# Nanobody replacements against a Clostridium thioesterase-like protein

The nanobody covered a surface where the target's N-terminal segment lay beside the end of a helix and the loop that followed it, mixing exposed hydrophobic side chains with acids and amides. The target was a fluoroacetyl-CoA-specific thioesterase-like domain-containing protein from Clostridium.

Target sequence: MDFNALFKIGETLVNEYIVKSEDTADFIGNKGVTTLSTPSMIRFIEDTANHIVVDNMPQNYRSVGTKINVEHINPTSINTKVTVKATLVAIEGRKLSYTVEAFNEKCKIGFGIYEQHIINLGNFLSKD

Starting nanobody: DVQLVESGGGLVQPGGSLRLSCAASGDTISKYIMGWYRQAPGKQRELVATINRKGRSAYADSVKGRFTISRDNAKNTVYLQMNSLRPEDTAVYYCNALRYDRDGERYTYWGQGTLVTVSS

A model of the two together, with the target as the first chain:
Amino acid sequence: MDFNALFKIGETLVNEYIVKSEDTADFIGNKGVTTLSTPSMIRFIEDTANHIVVDNMPQNYRSVGTKINVEHINPTSINTKVTVKATLVAIEGRKLSYTVEAFNEKCKIGFGIYEQHIINLGNFLSKD
Amino acid sequence: DVQLVESGGGLVQPGGSLRLSCAASGDTISKYIMGWYRQAPGKQRELVATINRKGRSAYADSVKGRFTISRDNAKNTVYLQMNSLRPEDTAVYYCNALRYDRDGERYTYWGQGTLVTVSS
């Protein structure tokens, strides 16, 4: 099956998140730093890119992240909206490549590259 | 929940054509990735064609160029136009609807199937 026909280079998805207490650096052990943690910003980025796959792919296909290269360049307070933009820039077989950007209500807070592979869930799990 | 009812199956000679319909009720198909699957006796169910919410389609290699999936969101119906039918296309054909909610939980629904027989 040629599933590349289900995607279009330049396709962009925008998701919004509210920074919760569990999304802060304080929650992950950096006590008193009550701003969005870098791991949580990365989670928002991967979640956004995954929605491009699940929104387009039929049953039993998923994606798995294989590369994340991002910079976290500005802080974001609890209860602030974070907007993530993922743009599909390449399809190479089962590999999807994205440029990603994250914004709070004032400025860009992160940017970079995300890569993932499309898998058939039955085949992937049988490989152990 | 969405309920799916397939129709249009039957007996056809090799080289013939059939058009399958999948009528949906209980929810609008505009929210769903739609697909046609088939299962021949003793075989696993296989994906034949899929169409996403943006109207982009993909096909199994065995049917590419012969089958066309389409969706009509206003009529809440998905179609499979099957041309140049071969005996190996004989199967029960199933309609499938797939969506995810905001929490990432997957919802999938199946019809009861319609039999297509291509006799030599």

All structures and binding effects here came from calculation, not experiment. Numbering is sequential along each chain and follows no antibody scheme. Residues belong to the binder unless marked as the target's. Each design was made from, and compared with, the best one so far, called the reference.

## Y100F

Tyr100 in CDR3 rested against target Val54. Removing its hydroxyl was predicted to be harmless, and the starting design remained the reference. Phe100 kept the contact, suggesting that the hydroxyl contributed little.

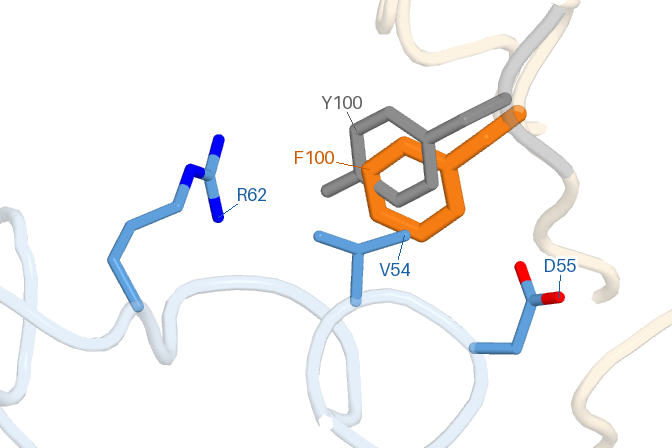
Y100F, with the old side chain gray, the new one orange, and target Val54, Asp55 and Arg62 blue. Dashes in these pictures mark polar contacts in a single prediction; a bond that most other predictions lack is treated as absent in the text.

## I33E/N96Q

Ile33 in CDR1 lay against target Asp55 and Asn56, while Asn96 in CDR3 hydrogen-bonded to target Gln59. The pair was strongly disfavored by the calculation, and no reliable pose emerged. A carboxylate beside target Asp55 may have been repelled, but neither replacement was tested alone.

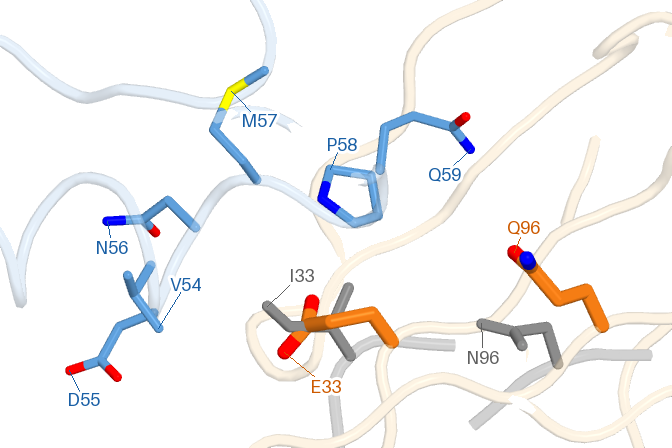
I33E/N96Q with target Asp55, Asn56 and Gln59.

## L98T

Leu98 in CDR3 contacted target Pro58. Threonine left predicted binding about the same and was not kept. It only grazed target Gln59, so the leucine contact seemed dispensable.

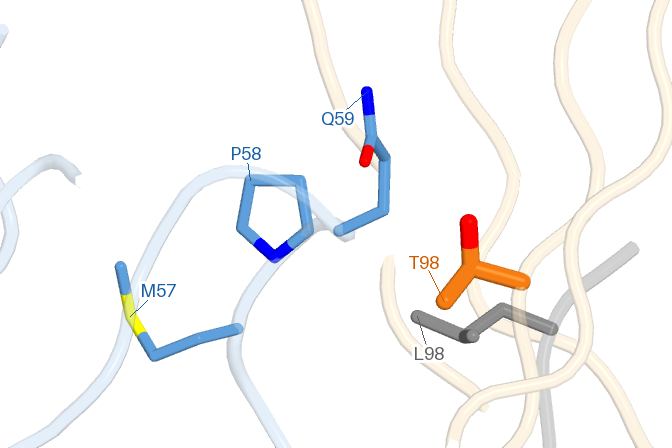
L98T beside target Met57, Pro58 and Gln59.

## R53D/R56W

In CDR2, Arg53 formed a salt bridge with target Asp55. Arg56 formed one with target Glu11, and also lay against target Leu6 and hydrogen-bonded to its backbone. Replacing both brought a large predicted loss. The binder could not be placed reliably, plausibly because it had lost positive charge and gained an acid opposite an acidic surface.

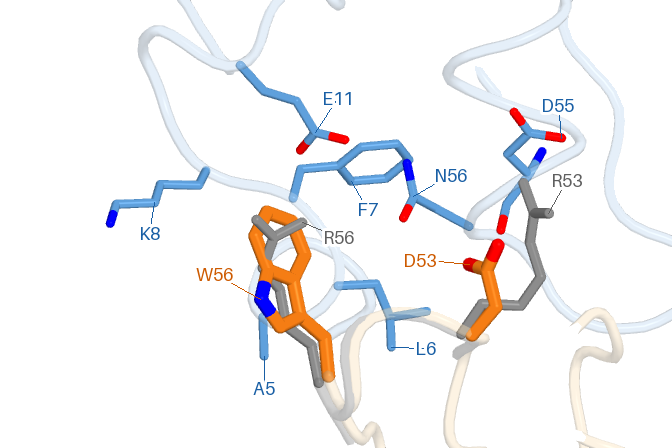
R53D/R56W laid onto the reference pose, with target Leu6, Glu11 and Asp55.

## Y100R

This design exchanged the ring that touched target Val54 for arginine. The calculation showed no clear preference, and the reference stood. Arg100 still met that valine, probably through its aliphatic stem, and framework Leu47 gained contact with target Tyr61.

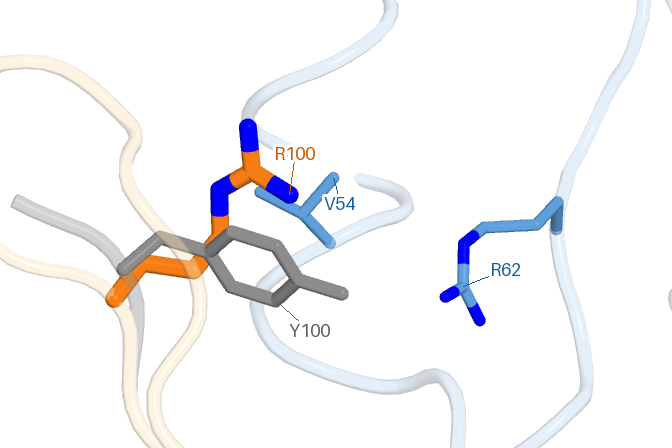
Y100R with target Val54 and Arg62.

## S57M

Ser57 in CDR2 only brushed target Ala5 and Leu6. Methionine was predicted to be harmless but was not adopted. Its extra length added no contact, which may explain the indifference.

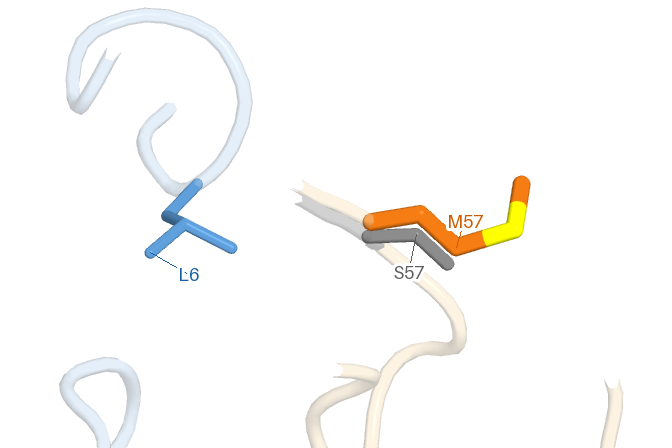
S57M near target Leu6.

## N52S/Y59N

In CDR2, Asn52 hydrogen-bonded to target Asn56 and the backbone of target Leu6, whereas Tyr59 scarcely reached target Met1 and Asp2. This design was a far poorer predicted binder.

Ser52 held on to target Asn56 but lost the backbone bond. Lys64 lost its salt bridge with target Asp2 and Leu98 left target Pro58, while Tyr37 and Arg45 met target Leu125. The binder may have shifted once the shorter serine could no longer bridge the site, although Y59N could share the blame.

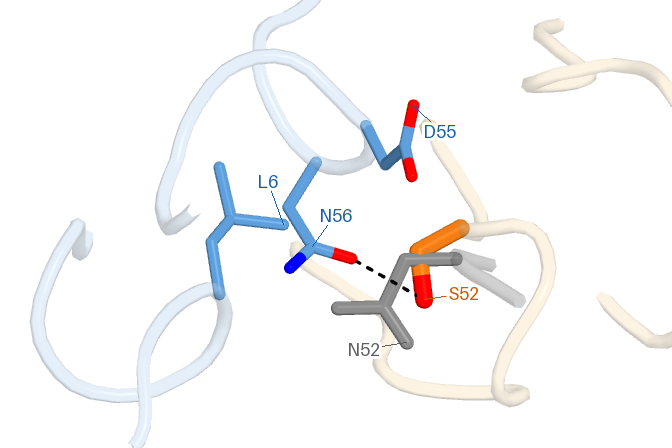
N52S with target Leu6, Asp55 and Asn56.

## S57A/Y100H

Ser57 sat at the fringe of target Ala5 and Leu6, and Tyr100 lay on target Val54. Together, the replacements were favored by the calculation, and this design became the reference. Ala57 and His100 touched the same residues as their predecessors, so the contacts neither explained the gain nor showed which replacement supplied it.

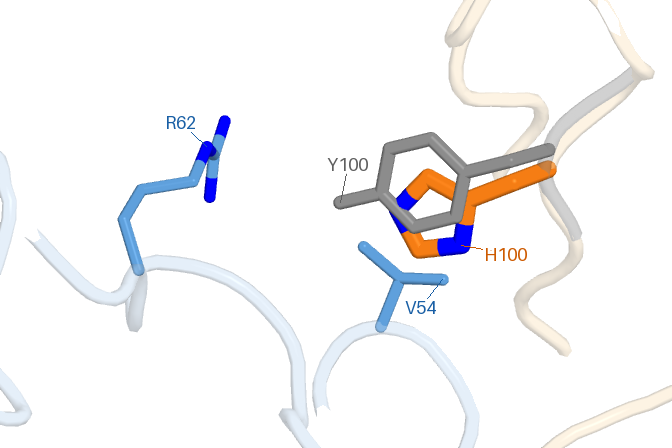
Y100H with target Val54 and Arg62.

## G104F

Gly104 in CDR3 had no consistent contact with the target. Phenylalanine there gave a predicted gain and was carried forward.

The ring settled against target Asp47, Asn50, His51 and Val54. The backbone of Arg102 also gained a hydrogen bond to target His51, and Arg106 gained one to the backbone of target Gln59. The likely benefit was that a broad ring covered a helix face that glycine could not reach, perhaps steadying the rest of CDR3.

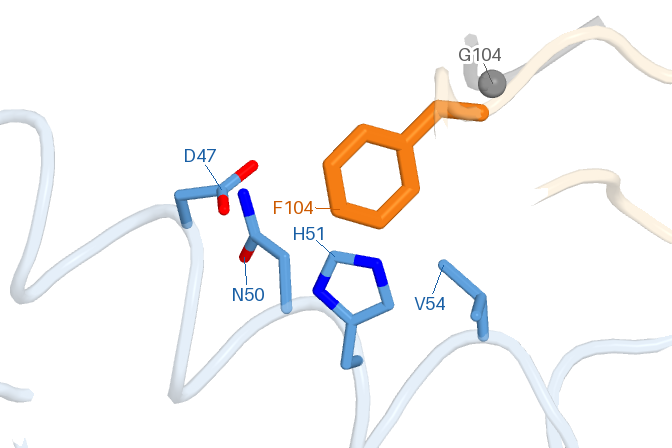
G104F with target Asp47, Asn50, His51 and Val54.

## H100Y

His100, which leaned on target Val54, was returned to tyrosine. The result was a better predicted binder and became the reference.

Tyr100 kept that contact. Elsewhere, Asn52 gained packing against target Asn56, Arg56 against target Phe7 and Leu98 against target Gln59, while Tyr37 and Arg106 lost their bonds to that glutamine's backbone. With Phe104 present, the larger ring may have seated the binder better. This also hinted that Ala57 had supplied the earlier gain, though the background had since changed.

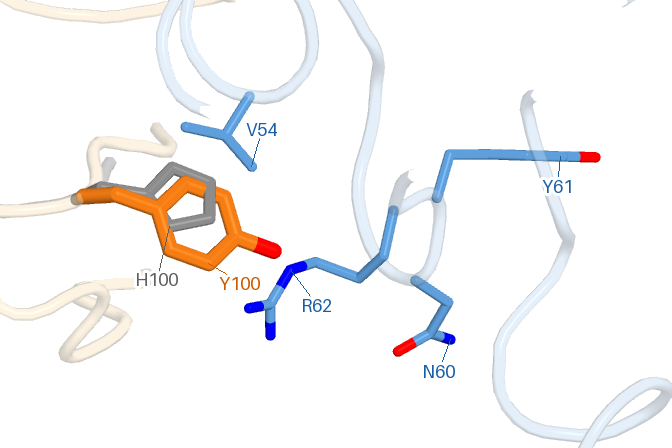
H100Y with target Val54, Asn60, Tyr61 and Arg62.

## R106L

Arg106 in CDR3 ran along target Gln59 and hydrogen-bonded to target Asn60. Leucine was predicted to be very harmful. It merely skimmed target Gln59 and Arg62, and Arg56 lost contact with target Phe7. This polar loop of the target probably needed the reach and hydrogen bonding that leucine lacked.

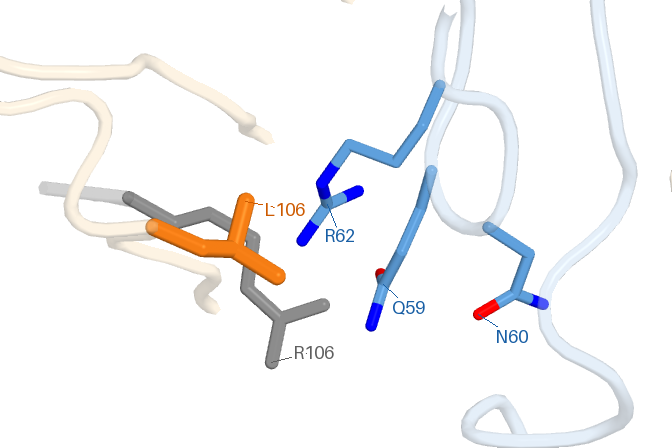
R106L with target Gln59, Asn60 and Arg62.

## D101S

Asp101 in CDR3 hydrogen-bonded through its backbone to target His51. Serine brought neither a predicted gain nor a loss, so aspartate stayed. Ser101 made only glancing contact with that histidine, suggesting that neither the bond nor the charge was essential.

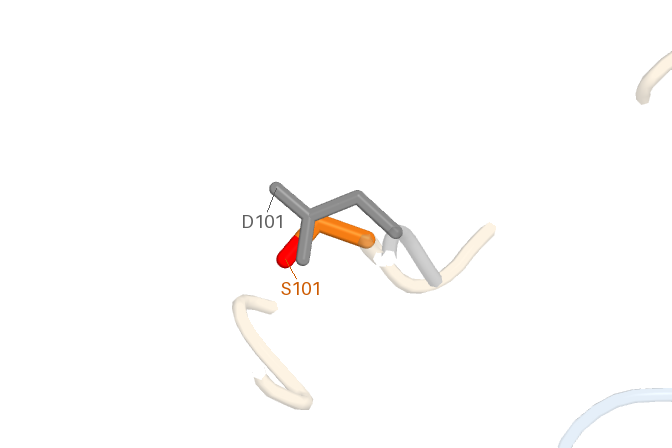
D101S, with no target residue close enough to be drawn.

## T108N

Thr108 in CDR3 hydrogen-bonded to target Gln59. Asparagine was predicted to be harmless, leaving the reference unchanged. Asn108 made the same bond, so either small polar side chain appeared adequate.

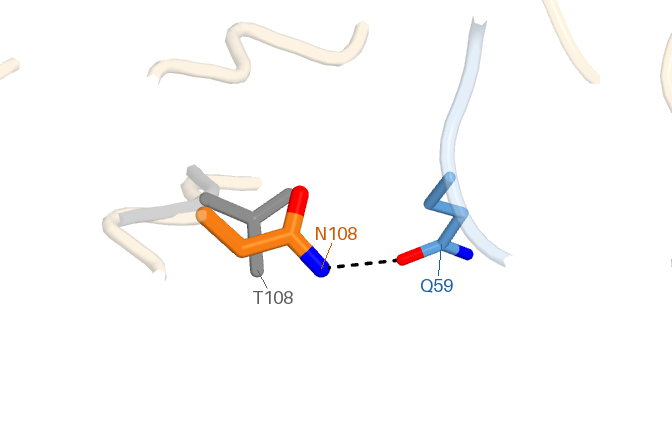
T108N beside target Gln59.

## R53N

Arg53, initially salt-bridged to target Asp55, only grazed it in this reference. The calculation disfavored asparagine. Asn53 was similarly peripheral, but packing was lost between Asn52 and target Asn56, and between Leu98 and target Gln59. Direct contacts did not explain the result, though longer-range attraction to the acid may have mattered.

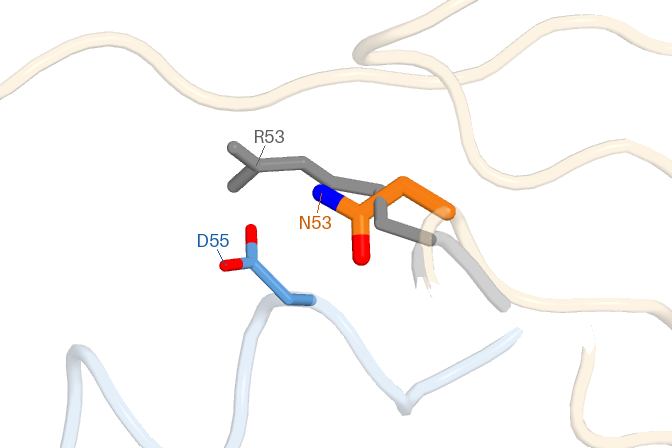
R53N near target Asp55.

## R56T

Arg56 lay across target Leu6 and Phe7, paired with target Glu11, and hydrogen-bonded to the target's Asn56 and Leu6 backbone. Threonine caused a large predicted loss. Thr56 just brushed target Ala5, Asn52 lost its own bond to target Leu6, and Ala58 left target Met1. A short, neutral side chain apparently could not replace arginine's combination of length, charge and hydrogen-bond donors.

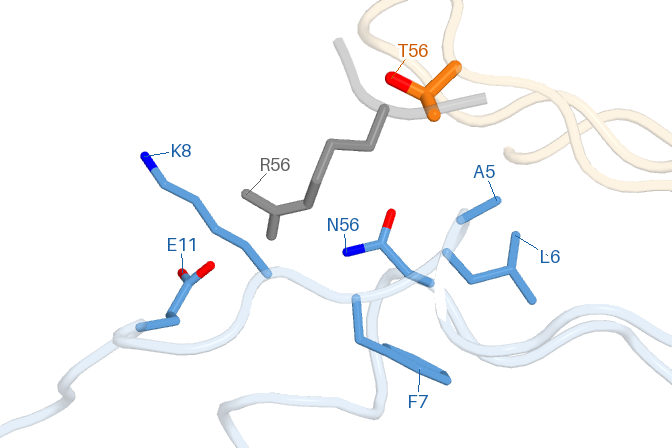
R56T with target Ala5, Leu6, Phe7, Glu11 and Asn56.

## R106L/T108N

Arg106 and Thr108 both engaged target Gln59, with the arginine also bonded to target Asn60. The combination was heavily disfavored by the calculation and yielded no dependable pose. Given the single replacements, R106L was the likely cause, and Asn108 did not compensate.

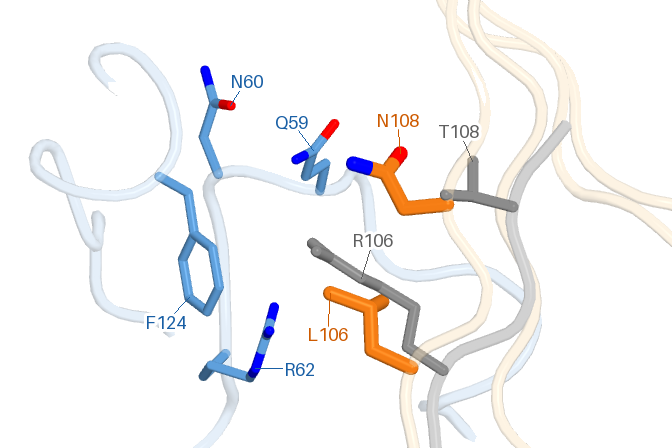
R106L/T108N with target Gln59, Asn60, Arg62 and Phe124.

## T50Q/T108I

Thr50 in CDR2 nestled against target Leu6 and Pro58, and Thr108 hydrogen-bonded to target Gln59. This design was a poorer predicted binder.

Gln50 kept contact with target Pro58 and bonded to the backbone of target Asn56, but left target Leu6. Ile108 touched target Gln59 without a hydrogen bond, and Asn52 lost its packing against target Asn56. Either replacement could have been responsible.

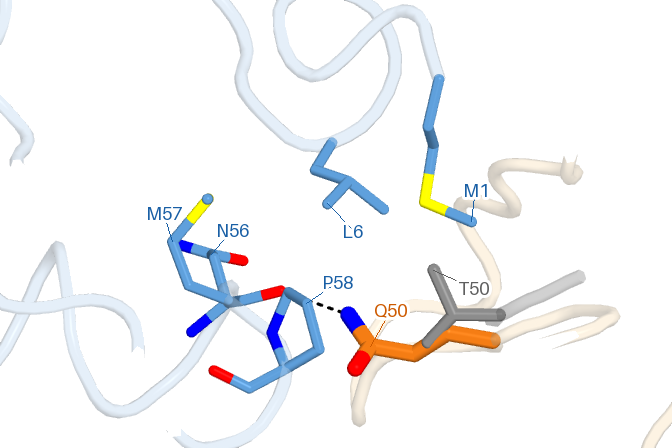
T50Q with target Leu6, Asn56 and Pro58.

## S57A/G104F: the final design

The best design overall was the reference established by H100Y. It differed from the start only by S57A/G104F, yet was a far better predicted binder, with a confidently modelled interface.

Final nanobody: DVQLVESGGGLVQPGGSLRLSCAASGDTISKYIMGWYRQAPGKQRELVATINRKGRAAYADSVKGRFTISRDNAKNTVYLQMNSLRPEDTAVYYCNALRYDRDFERYTYWGQGTLVTVSS

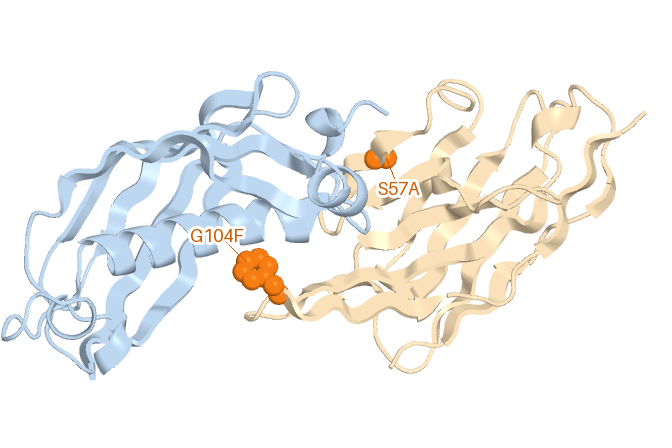
The final complex, with the target pale blue, the binder pale orange and the S57A/G104F side chains as orange spheres.

## What this target wants from a binder

In CDR2, the predictions favored a long, positive side chain at position 56, where arginine linked target Leu6, Phe7, Glu11 and Asn56. They also preferred arginine at 53, near target Asp55. A bridging amide at 52, compact threonine at 50 and hydrophobic Ile33 in CDR1 looked worth keeping, although each was changed only as part of a pair.

In CDR3, they favored an aromatic ring at 104 against the target helix, and a long hydrogen-bond donor at 106 reaching target Gln59 and Asn60. Position 100 accepted several side chains on target Val54, with tyrosine preferred to histidine once Phe104 was present. A small polar residue sufficed at 108, and positions 98 and 101 tolerated the replacements tried, as did 57 in CDR2.

The predictions argued most clearly against exchanging Arg56 or Arg106 for shorter, neutral residues and, less certainly, against placing acids opposite target Asp55.